A protein surface that mixes arginines with exposed nonpolar side chains poses an awkward chemical problem. A binder has to cover the greasy parts, yet any charge it shields from water needs a new partner. The target here, a tail protein (possibly a single domain of it), presented such a site across its strands and nearby loops, and the binder was a 125-residue nanobody. All structures and binding effects described here came from model predictions, and experiments might show otherwise.

Target sequence: MRKLKEMLVSWDILRNANFSPIFFLQGDYGIGNIKIVLKNLKDFQGNIRAVFCSSNNPTEPYVVEKEIDSTITTNIDIAIPNEILQGFGKVFCRLVLRSSDRGKIVGSIQEVYFHVVEKKDWEFLEPLLPSDEKEYVKDVVDELYEILKNSKNELKEYADQLKDDMQKDIITLEEAQAIIDKYKNQNKE

Starting nanobody: QVQLQESGGGLVQAGGSLRLSCAASGRTYDPDLMGWYRQAPGKEREFVATILFFGFALYADSVKGRFTISRDNAKNTVYLQMNSLKPEDTAVYYCAALEEWGKVDPRDPNIYDYWGQGTQVTVSS

Here is the predicted structure of the unmutated complex.
């Protein structure tokens, strides 16, 4: 079972949200989260509404709403709808913060996005994916996803090499990290 | 609080072009959906085009390839470029907006919160 994966969104309500888009895997279930850290929100009660739309199924939105009381917490977890993770491609998410008093929008409406990697493009990486037994390779998988963000052909070449190495008798965390370090250095150039 | 104002309608010969504009007042509002509907005399209001908040456009089959919807976020304005106009396109064109979109069909006119007053488009033979 894969571990929880979350995209961090830092949202100062006086400014635009700051985020770095990440990759989720098509077919994941119950592991997707957006963590929103709200700033400059004083004595606020209301809700946040998140509307998710996949670029590959743009007429089927999925809505998540969460009640907010800034006197209790300003760290808000929005579970990514599992239906979004069963699709693939770029996913748009509109965030709207509204007060309980008359439903007024607070700050500006924000648009964030992330990616869901199509199963055919990642299934050869499955032995490296985070699990209860393979938690120690999570950073390796995250680095491979960053490379996918930049080039599919490059990821496929390096993933084929990793797959061959993992299919040998035993590969250690140190050996896996050395392979990832080798190809991080190639991408820096 | 949100008000929609259409402009750009008029009389044009078949094969001609018009560009409709719909400006939303209240620059603090950015609806999830904006779209165009039309109504010919004696007919029900029909879907023409809608634009989603991330810029993806949907069109009625009857206008695909001839009409283009677009959105200018800086001006809070949506446009409908109408090319290769036909007499069948003669109608009052309405701008519509839905502030918060959920699990509803964006082509259903009954979901929209705000409507403009309409602009007449007449296409002569």
């Amino acid at each position: 079972m894969r571990k929880l994966k979350e995209m961090l969104v830092s949202w100062d309500i006086l400014r635009n949200a700051n985020f770095s888009p990440i990759f989720f895997l098509q077919g994941d279930y119950g592991i997707g989260n957006i963590k929103i850290v709200l700033k400059n929100l004083k004595d606020f009660q209301g809700n946040i509404r998140a509307v998710f739309c996949s670029s590959n199924n743009p007429t089927e939105p999925y809505v998540v709403e969460k009640e907010i009381d800034s006197t209790i917490t300003t760290n808000i977890d929005i579970a990514i709808p599992n239906e979004i993770l069963q699709g693939f491609g770029k996913v748009f998410c509109r965030l709207v913060l509204r007060s309980s008093d008359r439903g007024k929008i607070v700050g500006s409406i924000q648009e964030v996005y992330f990616h869901v990697v199509e199963k055919k493009d990642w299934e050869f990486l499955e032995p490296l994916l985070p699990s209860d037994e393979k938690e120690y390779v999570k950073d390796v998988v995250d680095e491979l996803y960053e490379i996918l963000k930049n080039s599919k052909n490059e990821l496929k070449e390096y993933a084929d090499q990793l797959k061959d190495d993992m299919q040998k008798d035993i590969i250690t965390l140190e050996e896996a990290q050395a392979i990832i370090d080798k190809y991080k250095n190639q991408n820096k150039e | 609080q949100v008000q929609l104002q259409e402009s750009g309608g008029g009389l044009v010969q078949a094969g001609g072009s018009l560009r409709l504009s719909c400006a939303a007042s209240g620059r603090t509002y950015d609806p999830d959906l904006m779209g165009w509907y039309r109504q010919a005399p004696g007919k029900e209001r029909e879907f023409v085009a809608t634009i989603l908040f991330f810029g993806f456009a949907l069109y009625a089959d009857s206008v695909k390839g001839r009409f283009t919807i677009s959105r200018d976020n800086a001006k809070n304005t949506v446009y409908l470029q109408m090319n290769s106009l036909k007499p069948e396109d003669t109608a009052v064109y309405y701008c519509a907006a839905l502030e918060e979109w959920g699990k509803v069909d964006p082509r259903d006119p009954n979901i929209y919160d705000y409507w403009g007053q309409g602009t007449q488009v007449t296409v002569s033979s």

Residues are numbered sequentially along each chain, without an antibody numbering scheme. In the starting model, the nanobody's first binding loop, CDR1, faced target Arg49 and Arg94. CDR2 lay against a patch that included target Val51, Cys53, Pro58 and Phe92, while CDR3 reached target Arg49, Pro61 and Arg98. Each trial compared one mutation with the reference, meaning the best design up to that point.

Trial 1 made E100P in CDR3, where the nanobody's Glu100 rested against target Arg49 and formed salt bridges with it and Arg98. The mutation was predicted to be damaging. The variant could not be placed on the target with confidence, so its contacts were unknown. Proline removes the negative charge and restricts the backbone, and either effect could have been responsible.

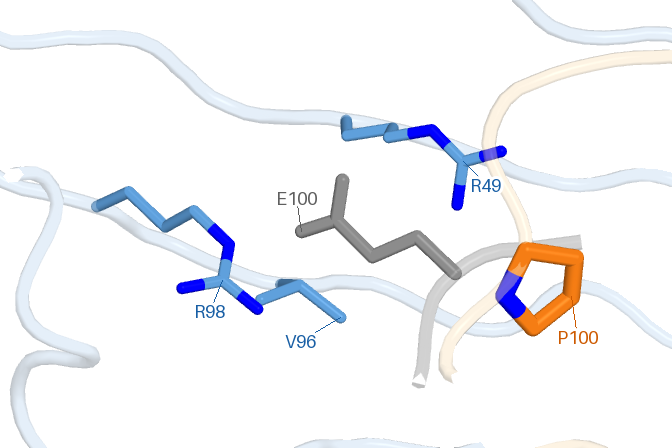
E100P, with the variant laid onto the earlier design's pose, showing the old side chain in gray, the new one in orange and target Arg49, Val96 and Arg98 in blue. Throughout, dashed lines are the polar contacts of just the one model drawn; the description keeps to bonds found in a majority of the models.

Trial 2 tested W101N. The nanobody's Trp101 lay against target Cys53, Thr59 and Pro61, and its backbone hydrogen-bonded to Arg49. Asparagine was predicted to be damaging here, and no reliable binding arrangement emerged. A small polar amide was probably a poor substitute for a broad ring on this largely nonpolar surface.

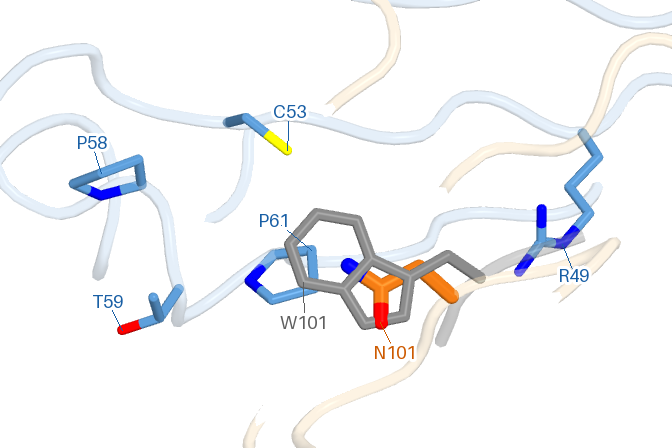
W101N beside target Arg49, Cys53, Thr59 and Pro61.

Trial 3 moved to CDR1 with D30S. Asp30 engaged target Arg94 through a salt bridge and a backbone hydrogen bond. The mutation was predicted to be strongly advantageous, and this variant became the reference. Ser30 kept the backbone bond and replaced the salt bridge with a hydrogen bond to the same arginine. Because the nanobody's Asp32 already paired with Arg94, a small neutral partner may have served at a lower cost in shedding water. A salt bridge does not always repay the price of burying a charge.

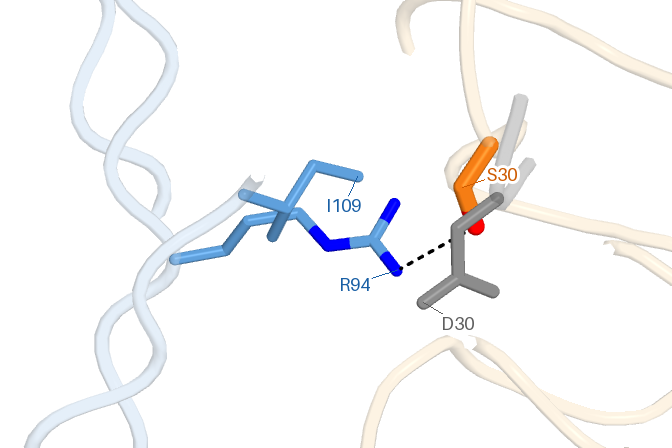
D30S beside target Arg94 and Ile109.

In trial 4, Y29F removed the hydroxyl from a CDR1 tyrosine that, in the reference, touched target Val96, Ile105 and Ile109. This was predicted to be damaging. Phe29 had no consistent contact with the target, although the nanobody's Glu99 gained a salt bridge to Arg98. The hydroxyl may have helped position the ring, but no hydrogen bond to the target was seen that would confirm this.

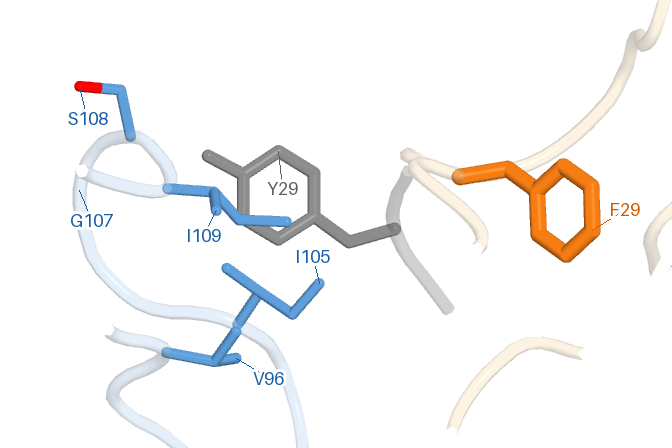
Y29F with target Val96, Ile105 and Ile109.

Trial 5 introduced E100W, replacing the glutamate that paired with target Arg49 and Arg98. The predicted effect was damaging. Trp100 lay against both arginines and Val96, but the salt bridges were gone. Elsewhere, nanobody Pro106 met target Thr59, and nanobody Pro31 lost a backbone hydrogen bond to Arg94. Together with the proline result, this suggested that position 100 needed its negative charge more than added surface.

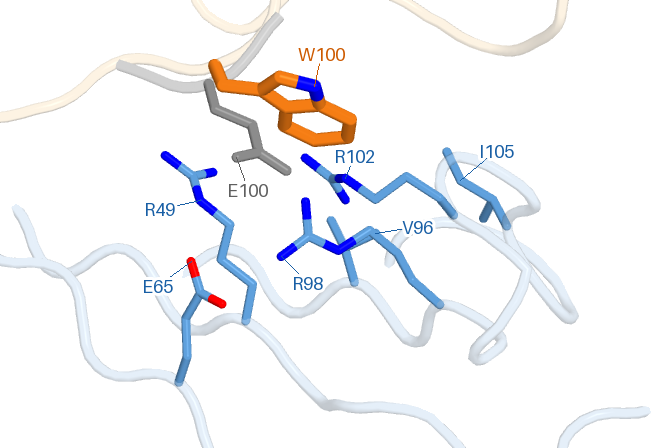
E100W among target Arg49, Val96 and Arg98.

Trial 6 made F56A in CDR2, where Phe56 leaned on target Pro58. Alanine was predicted to be damaging. It made no lasting target contact, and the nanobody's Phe53 lost touch with target Cys53, although nanobody Pro106 reached Thr59. Aromatic rings sit well against proline, and a methyl group was probably too short to do the same job.

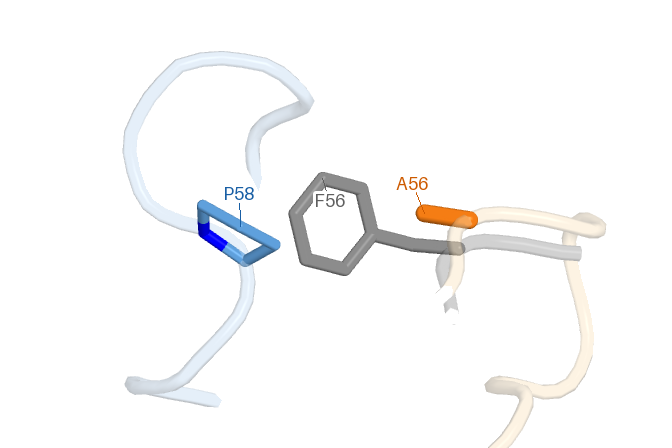
F56A next to target Pro58.

Trial 7 examined D32Y, at the CDR1 aspartate that formed salt bridges with target Arg49 and Arg94. The mutation was predicted to be severely damaging, and the model gave no trustworthy placement for the variant. Tyrosine likely left the arginines without a shared countercharge, and its bulk may also have crowded them.

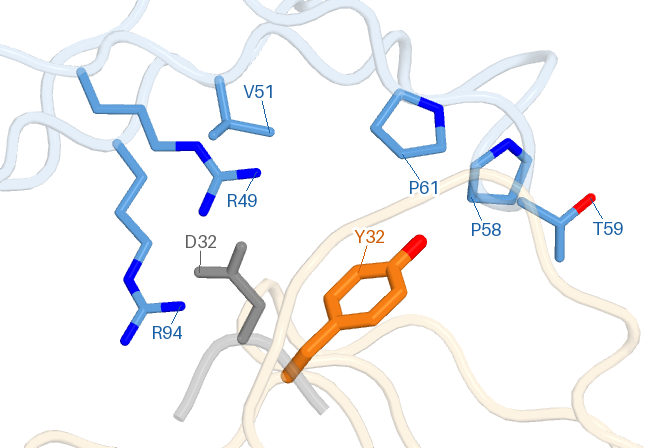
D32Y near target Arg49, Val51 and Arg94.

In trial 8, F54Q changed the CDR2 phenylalanine that nestled against target Cys53, Pro58 and Phe92. Glutamine was predicted to be severely damaging, with the bound arrangement left uncertain. The old ring's partners were all largely nonpolar, so an amide would presumably have given up its hydrogen bonds with water for little in return.

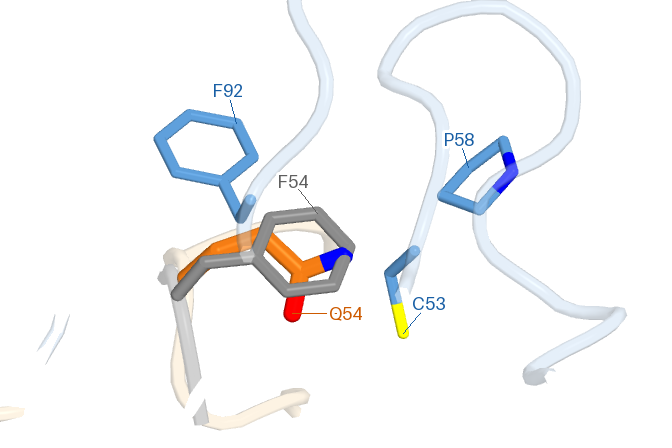
F54Q with target Cys53, Pro58 and Phe92.

Trial 9 tested W101Y, at the tryptophan that covered target Cys53, Thr59 and Pro61 and bonded through its backbone to Arg49. Predicted to be advantageous, the mutation joined D30S in the reference. Tyr101 kept the backbone bond and the contacts with Cys53 and Pro61, while giving up Thr59. The smaller aromatic ring may have fitted more comfortably, though the contacts alone did not explain the gain.

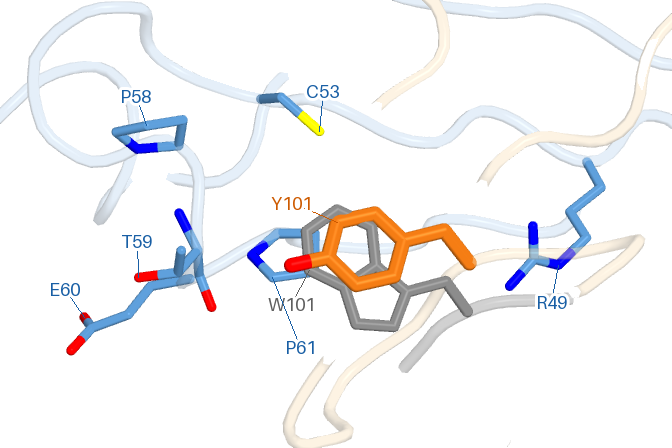
W101Y beside target Arg49, Cys53, Thr59 and Pro61.

Trial 10 made L58T in CDR2, where the nanobody's Leu58 touched target Thr59. The change was predicted to be damaging. Thr58 held no regular contact with the target, plausibly because this shorter, more polar side chain could not reach the loop as leucine had.

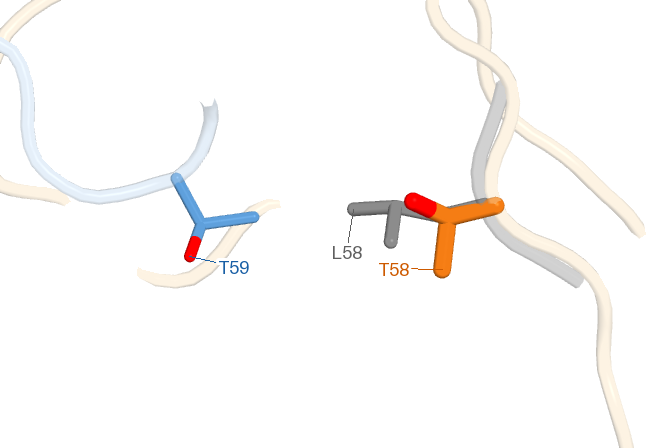
L58T next to target Thr59.

Trial 11 introduced F53W. The nanobody's Phe53 sat on the target's strands, against Val51, Cys53, Phe92, Arg94 and Glu111. Tryptophan was predicted to be advantageous and was carried forward with D30S and W101Y. Trp53 kept all of those partners and added target Cys93. Nanobody Leu52 and Leu58 lost their respective contacts with target Pro58 and Thr59, so fuller coverage of the strands apparently outweighed some loss along the loop.

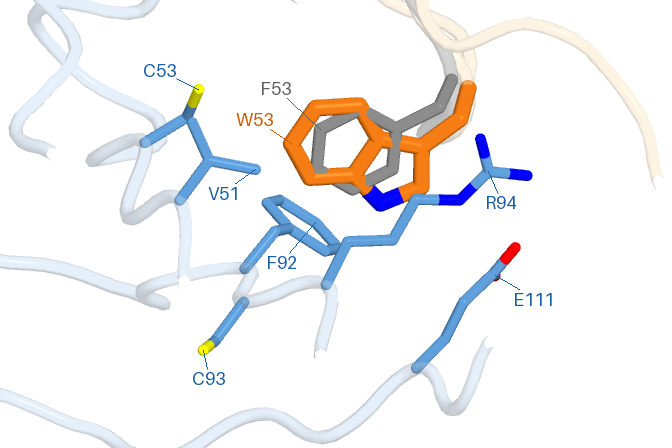
F53W among target Val51, Cys53, Phe92, Cys93, Arg94 and Glu111.

Trial 12 tested Y101E. The nanobody's Tyr101 rested on target Cys53 and Pro61, with its backbone bonded to Arg49. The predicted effect was severely damaging, and no dependable model of the complex resulted. Although an arginine was close by, the tyrosine side chain had faced nonpolar residues, which probably offered a carboxylate no compensation for leaving water.

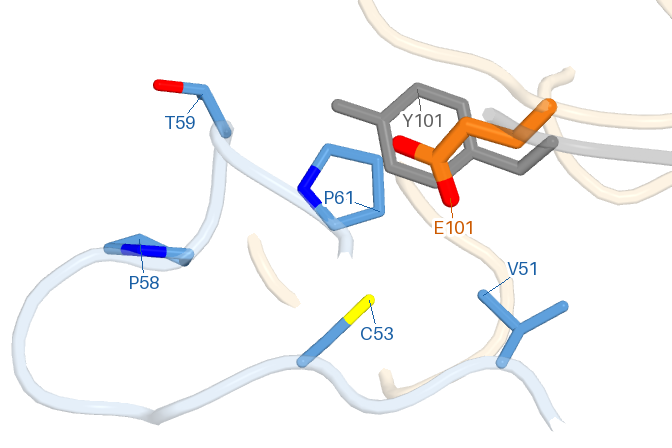
Y101E near target Val51, Cys53, Pro58 and Pro61.

In trial 13, P31Q replaced a CDR1 proline that only grazed target Arg94. The mutation was predicted to be damaging. Gln31 made a backbone hydrogen bond to Arg94, and nanobody Asp32, Leu58 and Glu99 gained contacts with target Arg94, Thr59 and Arg98, respectively. However, nanobody Glu100 lost its salt bridge to Arg49. That loss, or the loss of proline's stiffening of the loop, may have counted for more than the gains.

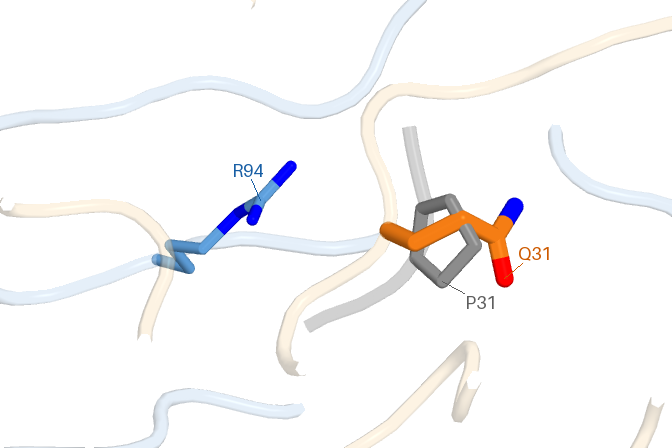
P31Q next to target Arg94.

Trial 14 made Y101M, exchanging the ring that lay on target Cys53 and Pro61 for a flexible nonpolar chain. Methionine was predicted to be damaging. It retained the backbone bond to Arg49 and the Pro61 contact but missed Cys53, and the nanobody's Trp53 came away from target Val51 and Cys53. Nanobody Tyr29 gained a contact with target Val96, and Asp32 a salt bridge to Arg49, without making up the difference. Nonpolar character alone seemed insufficient, perhaps because a flat ring also supported the neighboring packing.

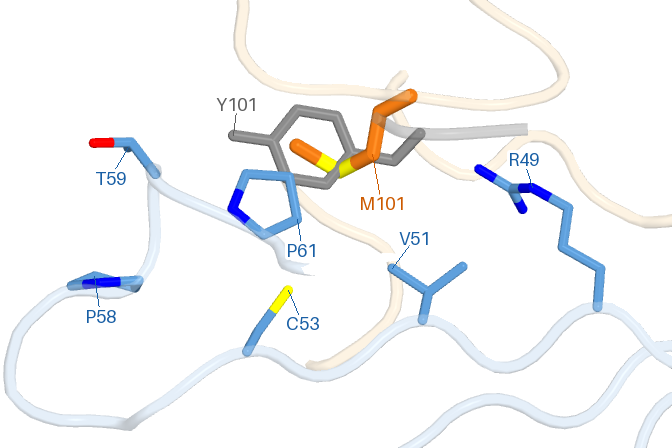
Y101M with target Arg49, Val51, Cys53 and Pro61.

Trial 15 examined Y101R, at the same tyrosine over target Cys53 and Pro61. Arginine was predicted to be severely damaging. It kept the backbone bond to Arg49, touched Pro61 and added a hydrogen bond to the backbone of target Pro58, while nanobody Leu58 regained Thr59. Yet it no longer met Cys53, nanobody Trp53 lost target Val51 and Cys53, and nanobody Ser30 lost a hydrogen bond to Arg94. The likely costs were disturbed packing and a positive charge brought to an arginine-rich site.

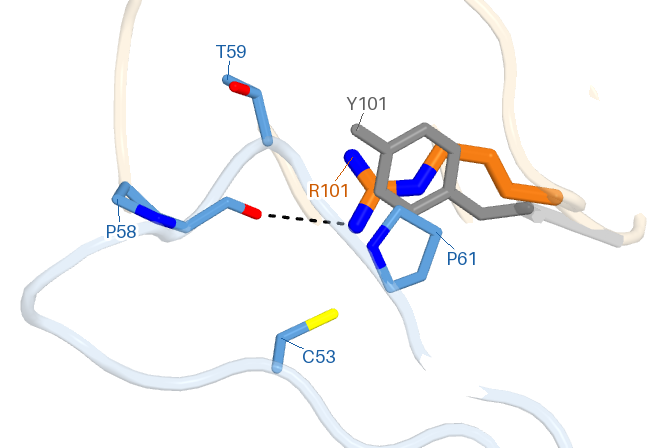
Y101R near target Cys53, Pro58, Thr59 and Pro61.

Trial 16 introduced G102T, at a CDR3 glycine that brushed target Arg49, Pro61 and Val63. The mutation was predicted to be tolerated, with essentially no change, and the reference kept its glycine. Thr102 met the same residues just as lightly, and nanobody Asp32 gained a salt bridge to Arg49. There appeared to be room for a small side chain but little for it to do.

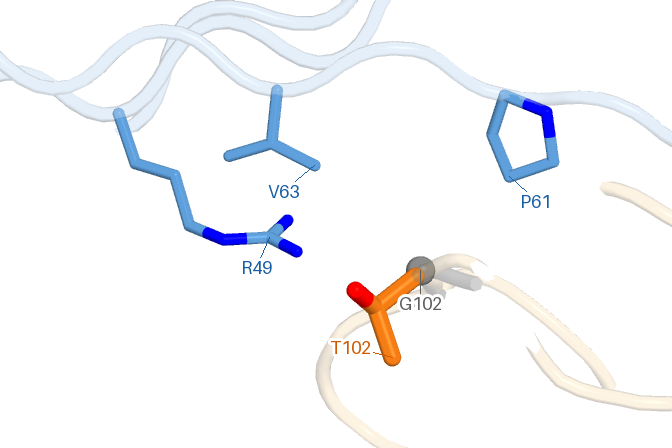
G102T beside target Arg49, Pro61 and Val63.

The best design of the series was the variant from trial 11, carrying D30S, F53W and W101Y. It ranked far above the start in predicted binding, and its interface was modelled with confidence.

Best design: QVQLQESGGGLVQAGGSLRLSCAASGRTYSPDLMGWYRQAPGKEREFVATILWFGFALYADSVKGRFTISRDNAKNTVYLQMNSLKPEDTAVYYCAALEEYGKVDPRDPNIYDYWGQGTQVTVSS

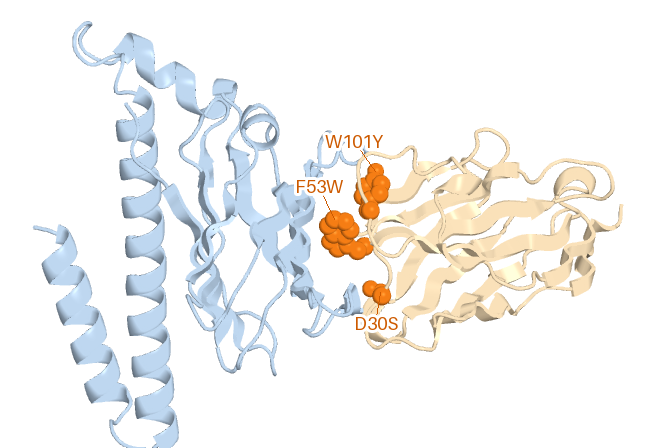
The whole final complex, with the target in pale blue, the nanobody in pale orange and the side chains changed by D30S, F53W and W101Y as orange spheres.

Overall, the predictions favored aromatic side chains on the target's nonpolar patch and precisely placed polar partners for its arginines. On the nanobody, tryptophan at 53 covered the strands around target Val51, Cys53 and Phe92, and phenylalanines at 54 and 56 met target Pro58. Position 101 did best with an aromatic ring, tyrosine ahead of tryptophan, against target Cys53 and Pro61. Nanobody Asp32 and Glu100 supplied the negative charge for target Arg49, Arg94 and Arg98, whereas position 30 fared much better with a neutral serine than with another acid. Nanobody Tyr29, Pro31 and Leu58 were each preferred to the one alternative tried, despite light or variable contacts, and position 102 accepted glycine or threonine. The changes to avoid, according to the predictions, were removing the acid at 32 or 100, trading the contacting rings for smaller or nonaromatic side chains, and placing a charge of either sign at 101.